The target is S-adenosylmethionine decarboxylase from Rhizobiaceae.

Target sequence: MGELRSHRLSAVVSAPDEILNASADSLLTLARQAVADAELTTISWAKADFEPQGASIILLLQESHVALHAWPEYGKLTVDIHVCDFNRDNLGRARQVAEALSFADRYPDNRGLWSVQTMRGDGP

Starting nanobody, numbered sequentially along the chain: QVQLQESGGGLVQPGGSLRLSCAASGTIFNDIYLGWYRQAPGKERELVASIFGASNTKYAESVEGRFTISRDNVKNTLYLQMNSLKPEDTAMYYCRDFLRGSWGQGTQVTVSS

Here is the predicted structure of the unmutated complex.
Amino acid sequence: MGELRSHRLSAVVSAPDEILNASADSLLTLARQAVADAELTTISWAKADFEPQGASIILLLQESHVALHAWPEYGKLTVDIHVCDFNRDNLGRARQVAEALSFADRYPDNRGLWSVQTMRGDGP
Amino acid sequence: QVQLQESGGGLVQPGGSLRLSCAASGTIFNDIYLGWYRQAPGKERELVASIFGASNTKYAESVEGRFTISRDNVKNTLYLQMNSLKPEDTAMYYCRDFLRGSWGQGTQVTVSS
Repeated sequence: MGELRSHRLSAVVSAPDEILNASADSLLTLARQAVADAELTTISWAKADFEPQGASIILLLQESHVALHAWPEYGKLTVDIHVCDFNRDNLGRARQVAEALSFADRYPDNRGLWSVQTMRGDGP
Repeated sequence: QVQLQESGGGLVQPGGSLRLSCAASGTIFNDIYLGWYRQAPGKERELVASIFGASNTKYAESVEGRFTISRDNVKNTLYLQMNSLKPEDTAMYYCRDFLRGSWGQGTQVTVSS
């Protein structure tokens, strides 16, 4: 068993209206595919649609979680990605999820908005 | 690994119509965020239309009312119906999978008198 490491990637990004106005089911599908493409495994999930607008989802991963919150009234998506290194280094996989959820073709400045933090075995 | 292949381009007179198709190979479309870009000679690629889920669509102002994006979940195919074509629609048209960042090879649309 090596050193405990975890990686947290978070951002508030601009997102296309078609994403922000989508149902929680659609956001869940998008997030699950992004996670799967990055070779991370979803164990379980929760979702909610809000009135009058907005949606949230969270995926429980084998290695931690991903959360999305859509804020149509602000034109923003908040994203939190937390992965732990379990038998492998997962930072690259987490970065792949972050890139997928950056929508950089439409919003290239989103790439600069990500906070990345690696925490190691003797604490935060 | 996903490969995207566009088809349906060609030469057409102003006012005519074309329907572009984009097919994926290698895996199924579970990604529900797809789009069409175009690139005219000497210009940057520009977004033409995007679709998320069954009915969340967005169009460039220059094509709204004339173009329709759609998808067929059984065939894993994205479509662009282009009506009332104009010379300024002349471009190479590309399919885009926004989630994976994949591009197709493109299909040429030429609108000329």

All structures and binding effects here come from computation, not measurement.

Benchmarked against the starting design, our first reference, the F52S mutant ranks lower for predicted binding. In the binder's CDR2, F52 lies against the target's E18, I19, A22, S26 and L30. With serine there, the binder cannot be placed reliably, which suggests that this largely nonpolar patch needs a broad side chain to cover it.

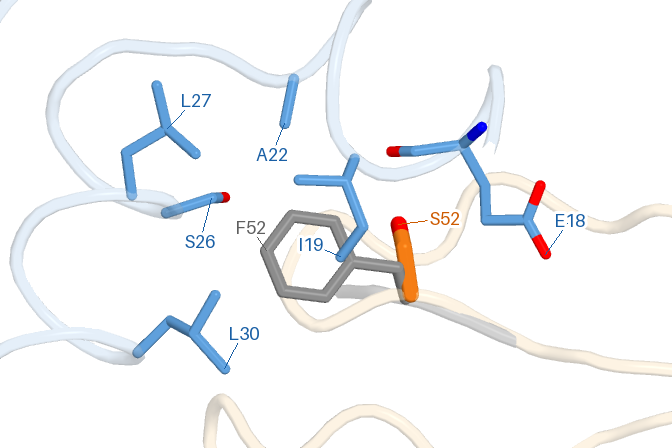
F52S overlaid on the reference pose beside target E18, I19, A22, S26, L27 and L30, with the old side chain gray, the new one orange and target residues blue. In every panel, a dashed line is a polar contact in that particular model; the description keeps to bonds found in a majority of the models.

With G53L/S55E, the modelled complex strengthens greatly. Neither CDR2 position had a steady contact before. Now L53 rests on the target's S26 and T29, while E55 meets A22 and hydrogen-bonds to S26 and the backbone of S23. Elsewhere, the binder's I32 gains contact with target L30 and Q33, though CDR3 loses some packing. The longer side chains probably extend the interface, but this mutant cannot separate their contributions. It becomes the reference.

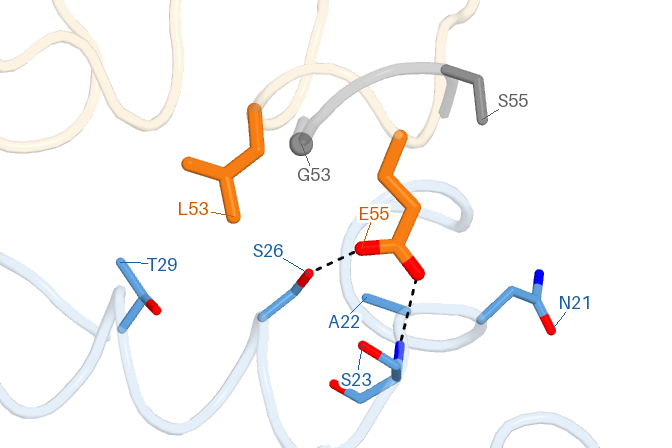
G53L/S55E with target N21, A22, S23, S26 and T29.

The D31I mutant looks like a better binder than the reference in the predictions, and replaces it. Neither aspartate nor isoleucine at this CDR1 position steadily touches the target, and the binder's I32 and E55 actually lose some packing. The contacts do not explain the gain.

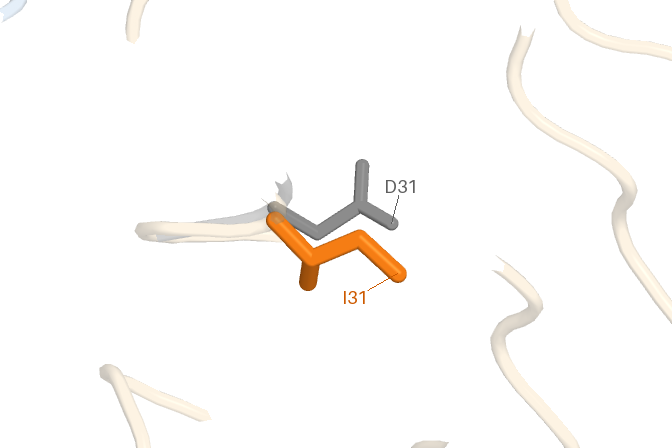
D31I, with no target residue close enough to be drawn.

Set against the reference, G101K ranks about equally for predicted binding. The lysine reaches from CDR3 to the target's E99, where glycine had no steady contact. Despite their opposite charges, no salt bridge appears, and simply touching this glutamate seems to add little. The change is set aside.

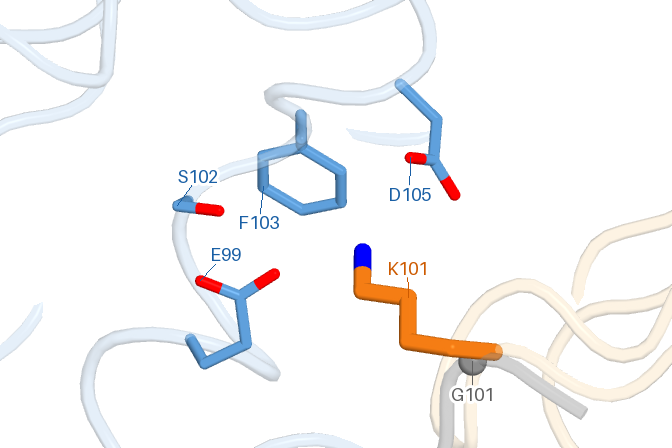
G101K with target E99, S102, F103 and D105.

Owing to F52W/R96M, the complex is predicted to weaken. W52 covers the same target residues as phenylalanine and adds a hydrogen bond to the backbone of E18. In CDR3, M96 still touches the target's D105, but a neutral methionine cannot keep arginine's salt bridge. That loss is a plausible cause, although the bulkier ring could also contribute. The reference stays.

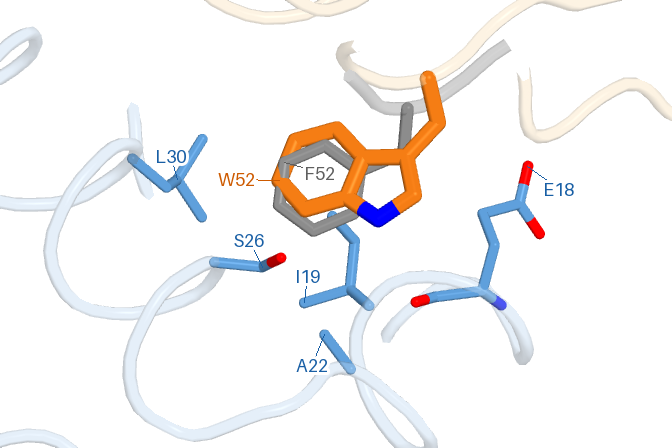
F52W with target E18, I19, A22, S26 and L30.

The I32L/L99M mutant is expected to be a worse binder than the reference, and is dropped. Both positions face the target helix bearing L30 and Q33, and both keep those contacts. In CDR1, L32 adds target T29, while in CDR3, M99 trades target A100 for A34. The contacts offer no clear explanation, though side-chain shape may matter here as well as nonpolar character.

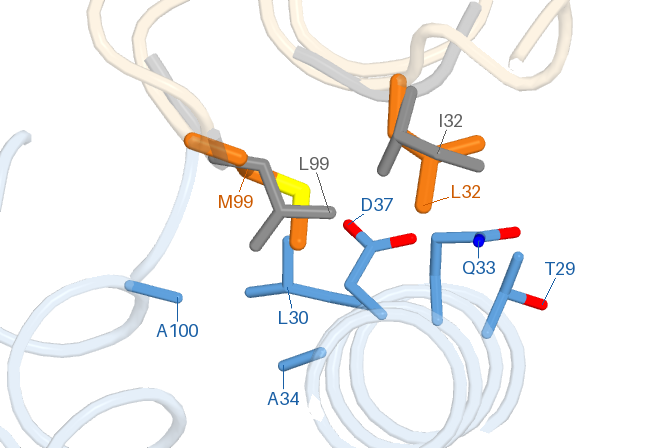
I32L/L99M with target T29, L30, Q33, A34, D37 and A100.

Compared with the reference, F98E ranks about the same for predicted binding. In CDR3, F98 leans on the target's D105, whereas E98 forms a salt bridge with the neighboring R106. The binder's N56 also loses its hydrogen bond to the backbone of target E18. Gains and losses may cancel, and F98 is retained.

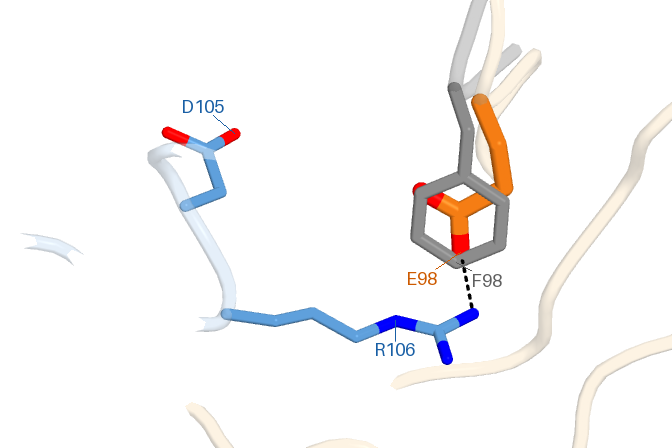
F98E with target D105 and R106.

With L34W/G101K, the modelled complex stays about as strong as before. Position 34 in CDR1 has no steady target contact as either leucine or tryptophan, and K101 only grazes the target's E99 and A104. The added bulk appears to bring nothing useful to the interface, so neither change is kept.

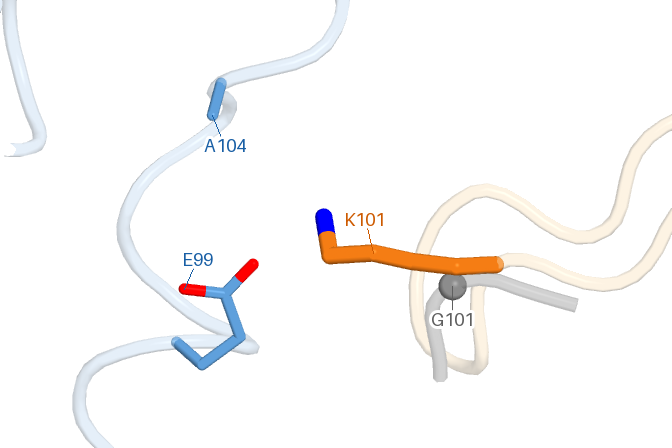
G101K with target E99 and A104.

The L53G/G101K mutant looks like a better binder in the predictions and becomes the reference. Removing the leucine gives up contact with target T29 and leaves only a brush with S26, while K101 again meets target E99. In CDR1, the backbones of N30 and I32 now hydrogen-bond to the target's Q33, and I32 regains target T29.

Since G101K alone made little difference, the return to glycine probably matters, perhaps by letting CDR1 settle against the helix. It also suggests that the earlier gain from G53L/S55E did not depend on leucine.

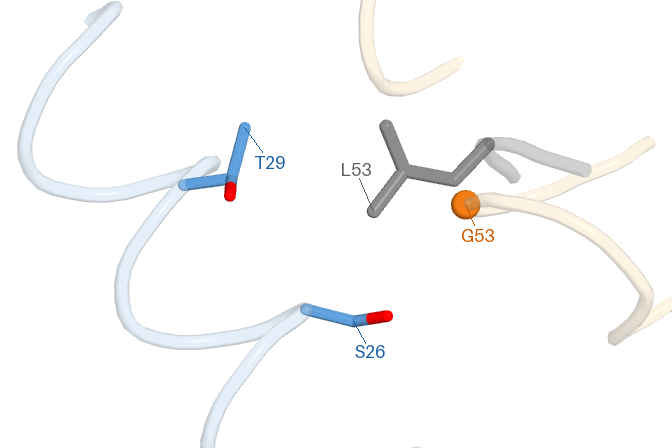
L53G with target S26 and T29.

Benchmarked against this reference, N30I/Y33W ranks far lower for predicted binding and is discarded. I30 keeps the backbone hydrogen bond to target Q33, which needs no particular side chain. The binder's Y33, however, hydrogen-bonded to target E18 and R106. W33 lies against target P16, I19 and F103 but makes neither bond. Losing tyrosine's hydroxyl is the likelier cause, though the two changes are not separated.

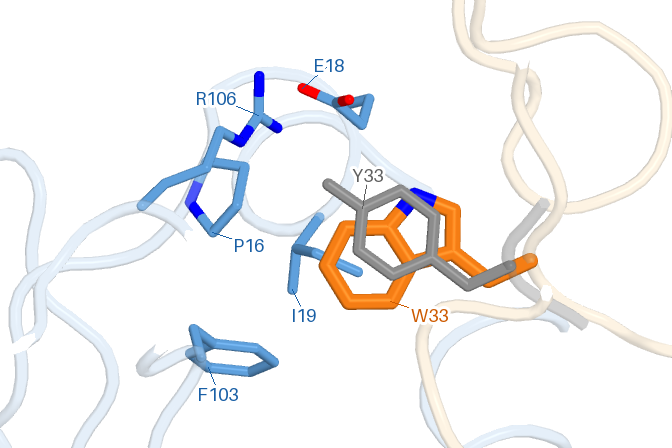
Y33W with target P16, E18, I19, F103 and R106.

Owing to F52H, the complex is predicted to weaken sharply, and the change is rejected. Phenylalanine's fit across the target patch from E18 to L30 gives way to an uncertain binding position. Histidine is aromatic but smaller and more polar, so a ring alone does not seem to be enough.

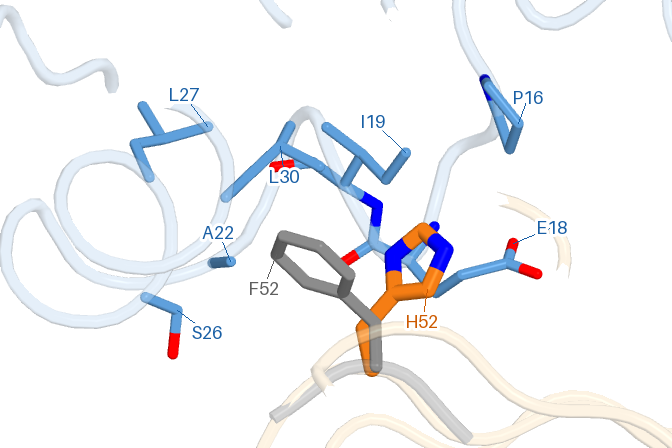
F52H overlaid on the reference pose beside target P16, E18, I19, A22, S26, L27 and L30.

The I32T mutant is expected to be a far worse binder than the reference, so I32 stays. Threonine still touches the target's L30 and Q33, but loses T29 and the backbone hydrogen bond to Q33. Hydrogen bonds from binder Y37 to target D105 and from binder R100 to target Q33 also disappear. Threonine branches like isoleucine but is shorter and polar, and probably seats CDR1 less well on the helix.

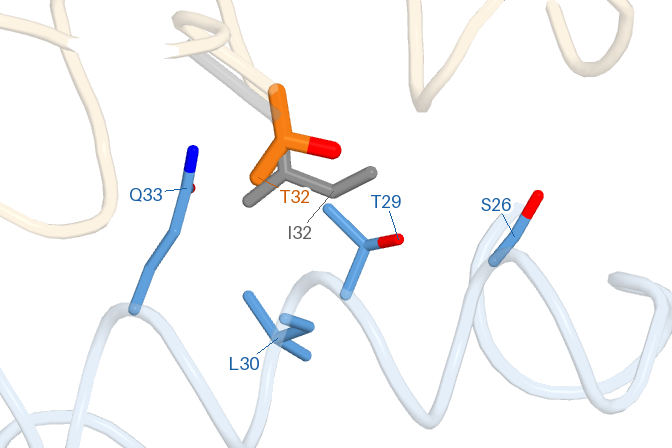
I32T with target S26, T29, L30 and Q33.

Next to the reference, I32F/S50R ranks far lower for predicted binding and is not kept. The binder's I32 fitted against target T29, L30 and Q33, and S50 in CDR2 hydrogen-bonded to target E18. The mutant has no dependable pose from which to read new contacts. Both replacements are larger, so crowding at either site is plausible.

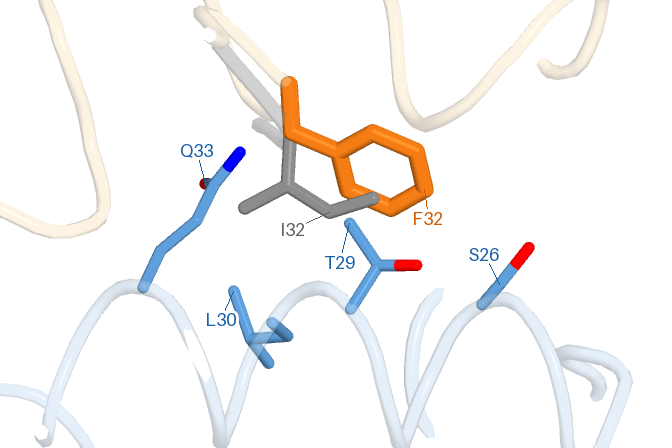
I32F with target S26, T29, L30 and Q33.

With N30G/Y33V, the modelled complex weakens greatly, and the reference stands. Again the binder's placement is uncertain. Valine cannot supply tyrosine's hydrogen bonds to target E18 and R106, and glycine may loosen the CDR1 backbone that bonded to target Q33. Both mutants lacking Y33 fare badly, but both also alter N30, so the cause remains shared.

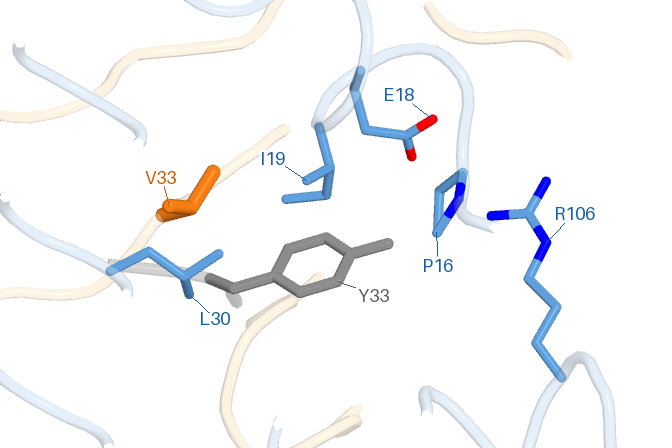
Y33V with target P16, E18, I19, L30 and R106.

The F98H/K101R mutant looks like a worse binder in the predictions and is dropped. H98 loses phenylalanine's contact with target D105 and, unlike the earlier glutamate, finds no replacement. The binder's Y37 also loses its hydrogen bond to D105. R101 forms a salt bridge with target E99, but sits close to the positive R111 of the target. Repulsion there and a looser hold on D105 may outweigh the new bridge.

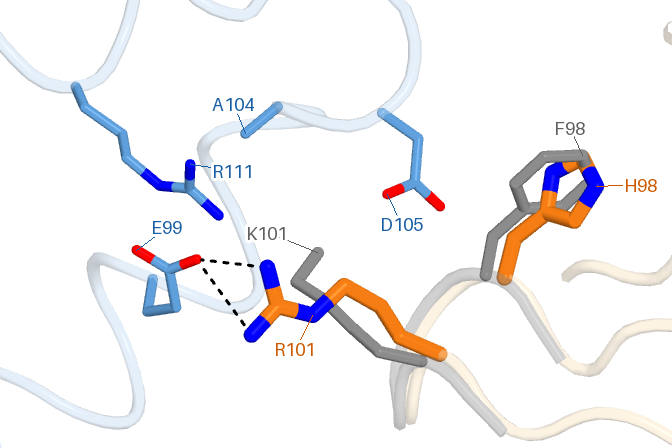
F98H/K101R with target E99, A104, D105 and R111.

Measured only by prediction against the reference, S50R/F52L ranks far lower for binding and is rejected. R50 replaces serine's hydrogen bond to target E18 with a salt bridge. L52 keeps target E18 and I19 but no longer reaches A22, S26 or L30, and the framework's Y37 and L47 lose their contacts with target D105 and R106. Leucine may cover too little of the patch, and arginine may be too long for its site despite the complementary charge.

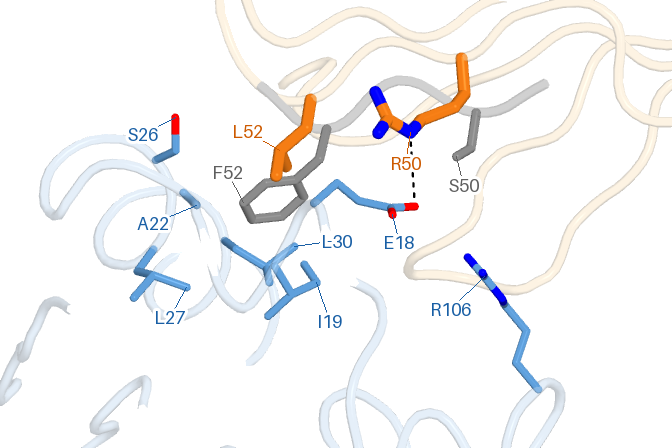
S50R/F52L with target E18, I19, A22, S26, L27, L30 and R106.

The best design overall is the reference established by L53G/G101K. It differs from the start by D31I/S55E/G101K, has a confidently modelled interface and is predicted to bind far better.

Final nanobody: QVQLQESGGGLVQPGGSLRLSCAASGTIFNIIYLGWYRQAPGKERELVASIFGAENTKYAESVEGRFTISRDNVKNTLYLQMNSLKPEDTAMYYCRDFLRKSWGQGTQVTVSS

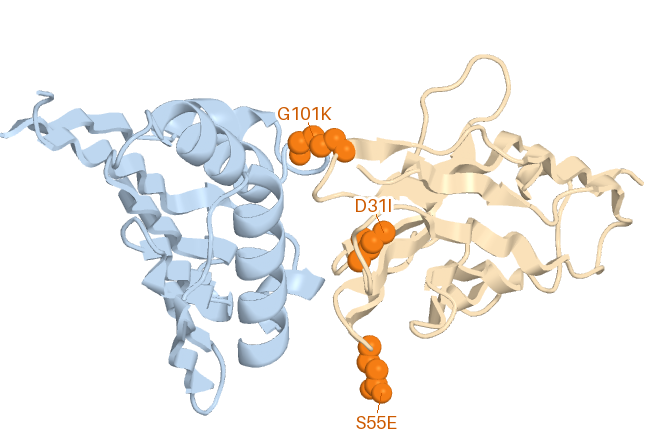
The whole final complex, with the target pale blue, the binder pale orange and side chains that differ from the start as orange spheres.

For this target, the predictions favor a broad nonpolar ring at binder position 52, covering the patch around target I19, A22 and L30. They also favor isoleucine at binder position 32 and probably leucine at 99, against the helix carrying target L30 and Q33, with glycine at 53 apparently leaving CDR1 room to settle.

Around that core, the favored design pairs the target's charged groups with polar partners. Binder Y33 hydrogen-bonds to target E18 and R106, and the small S50 also bonds to E18. Binder K58, R96 and R100 form salt bridges with target D17, D105 and D37, respectively, while framework Y37 and L47 help hold the D105–R106 loop. Binder position 98 tolerates phenylalanine or glutamate. I31 and E55 arrived with predicted gains, yet neither has a steady contact in the final model, and K101 showed no benefit alone.

The predictions argue most directly against small or polar replacements for F52 and against threonine at 32. From paired changes, they also caution against replacing Y33 or R96 and against arginine at 50. A new salt bridge is not enough to expect tighter binding, especially when it comes at the expense of existing packing and hydrogen bonds.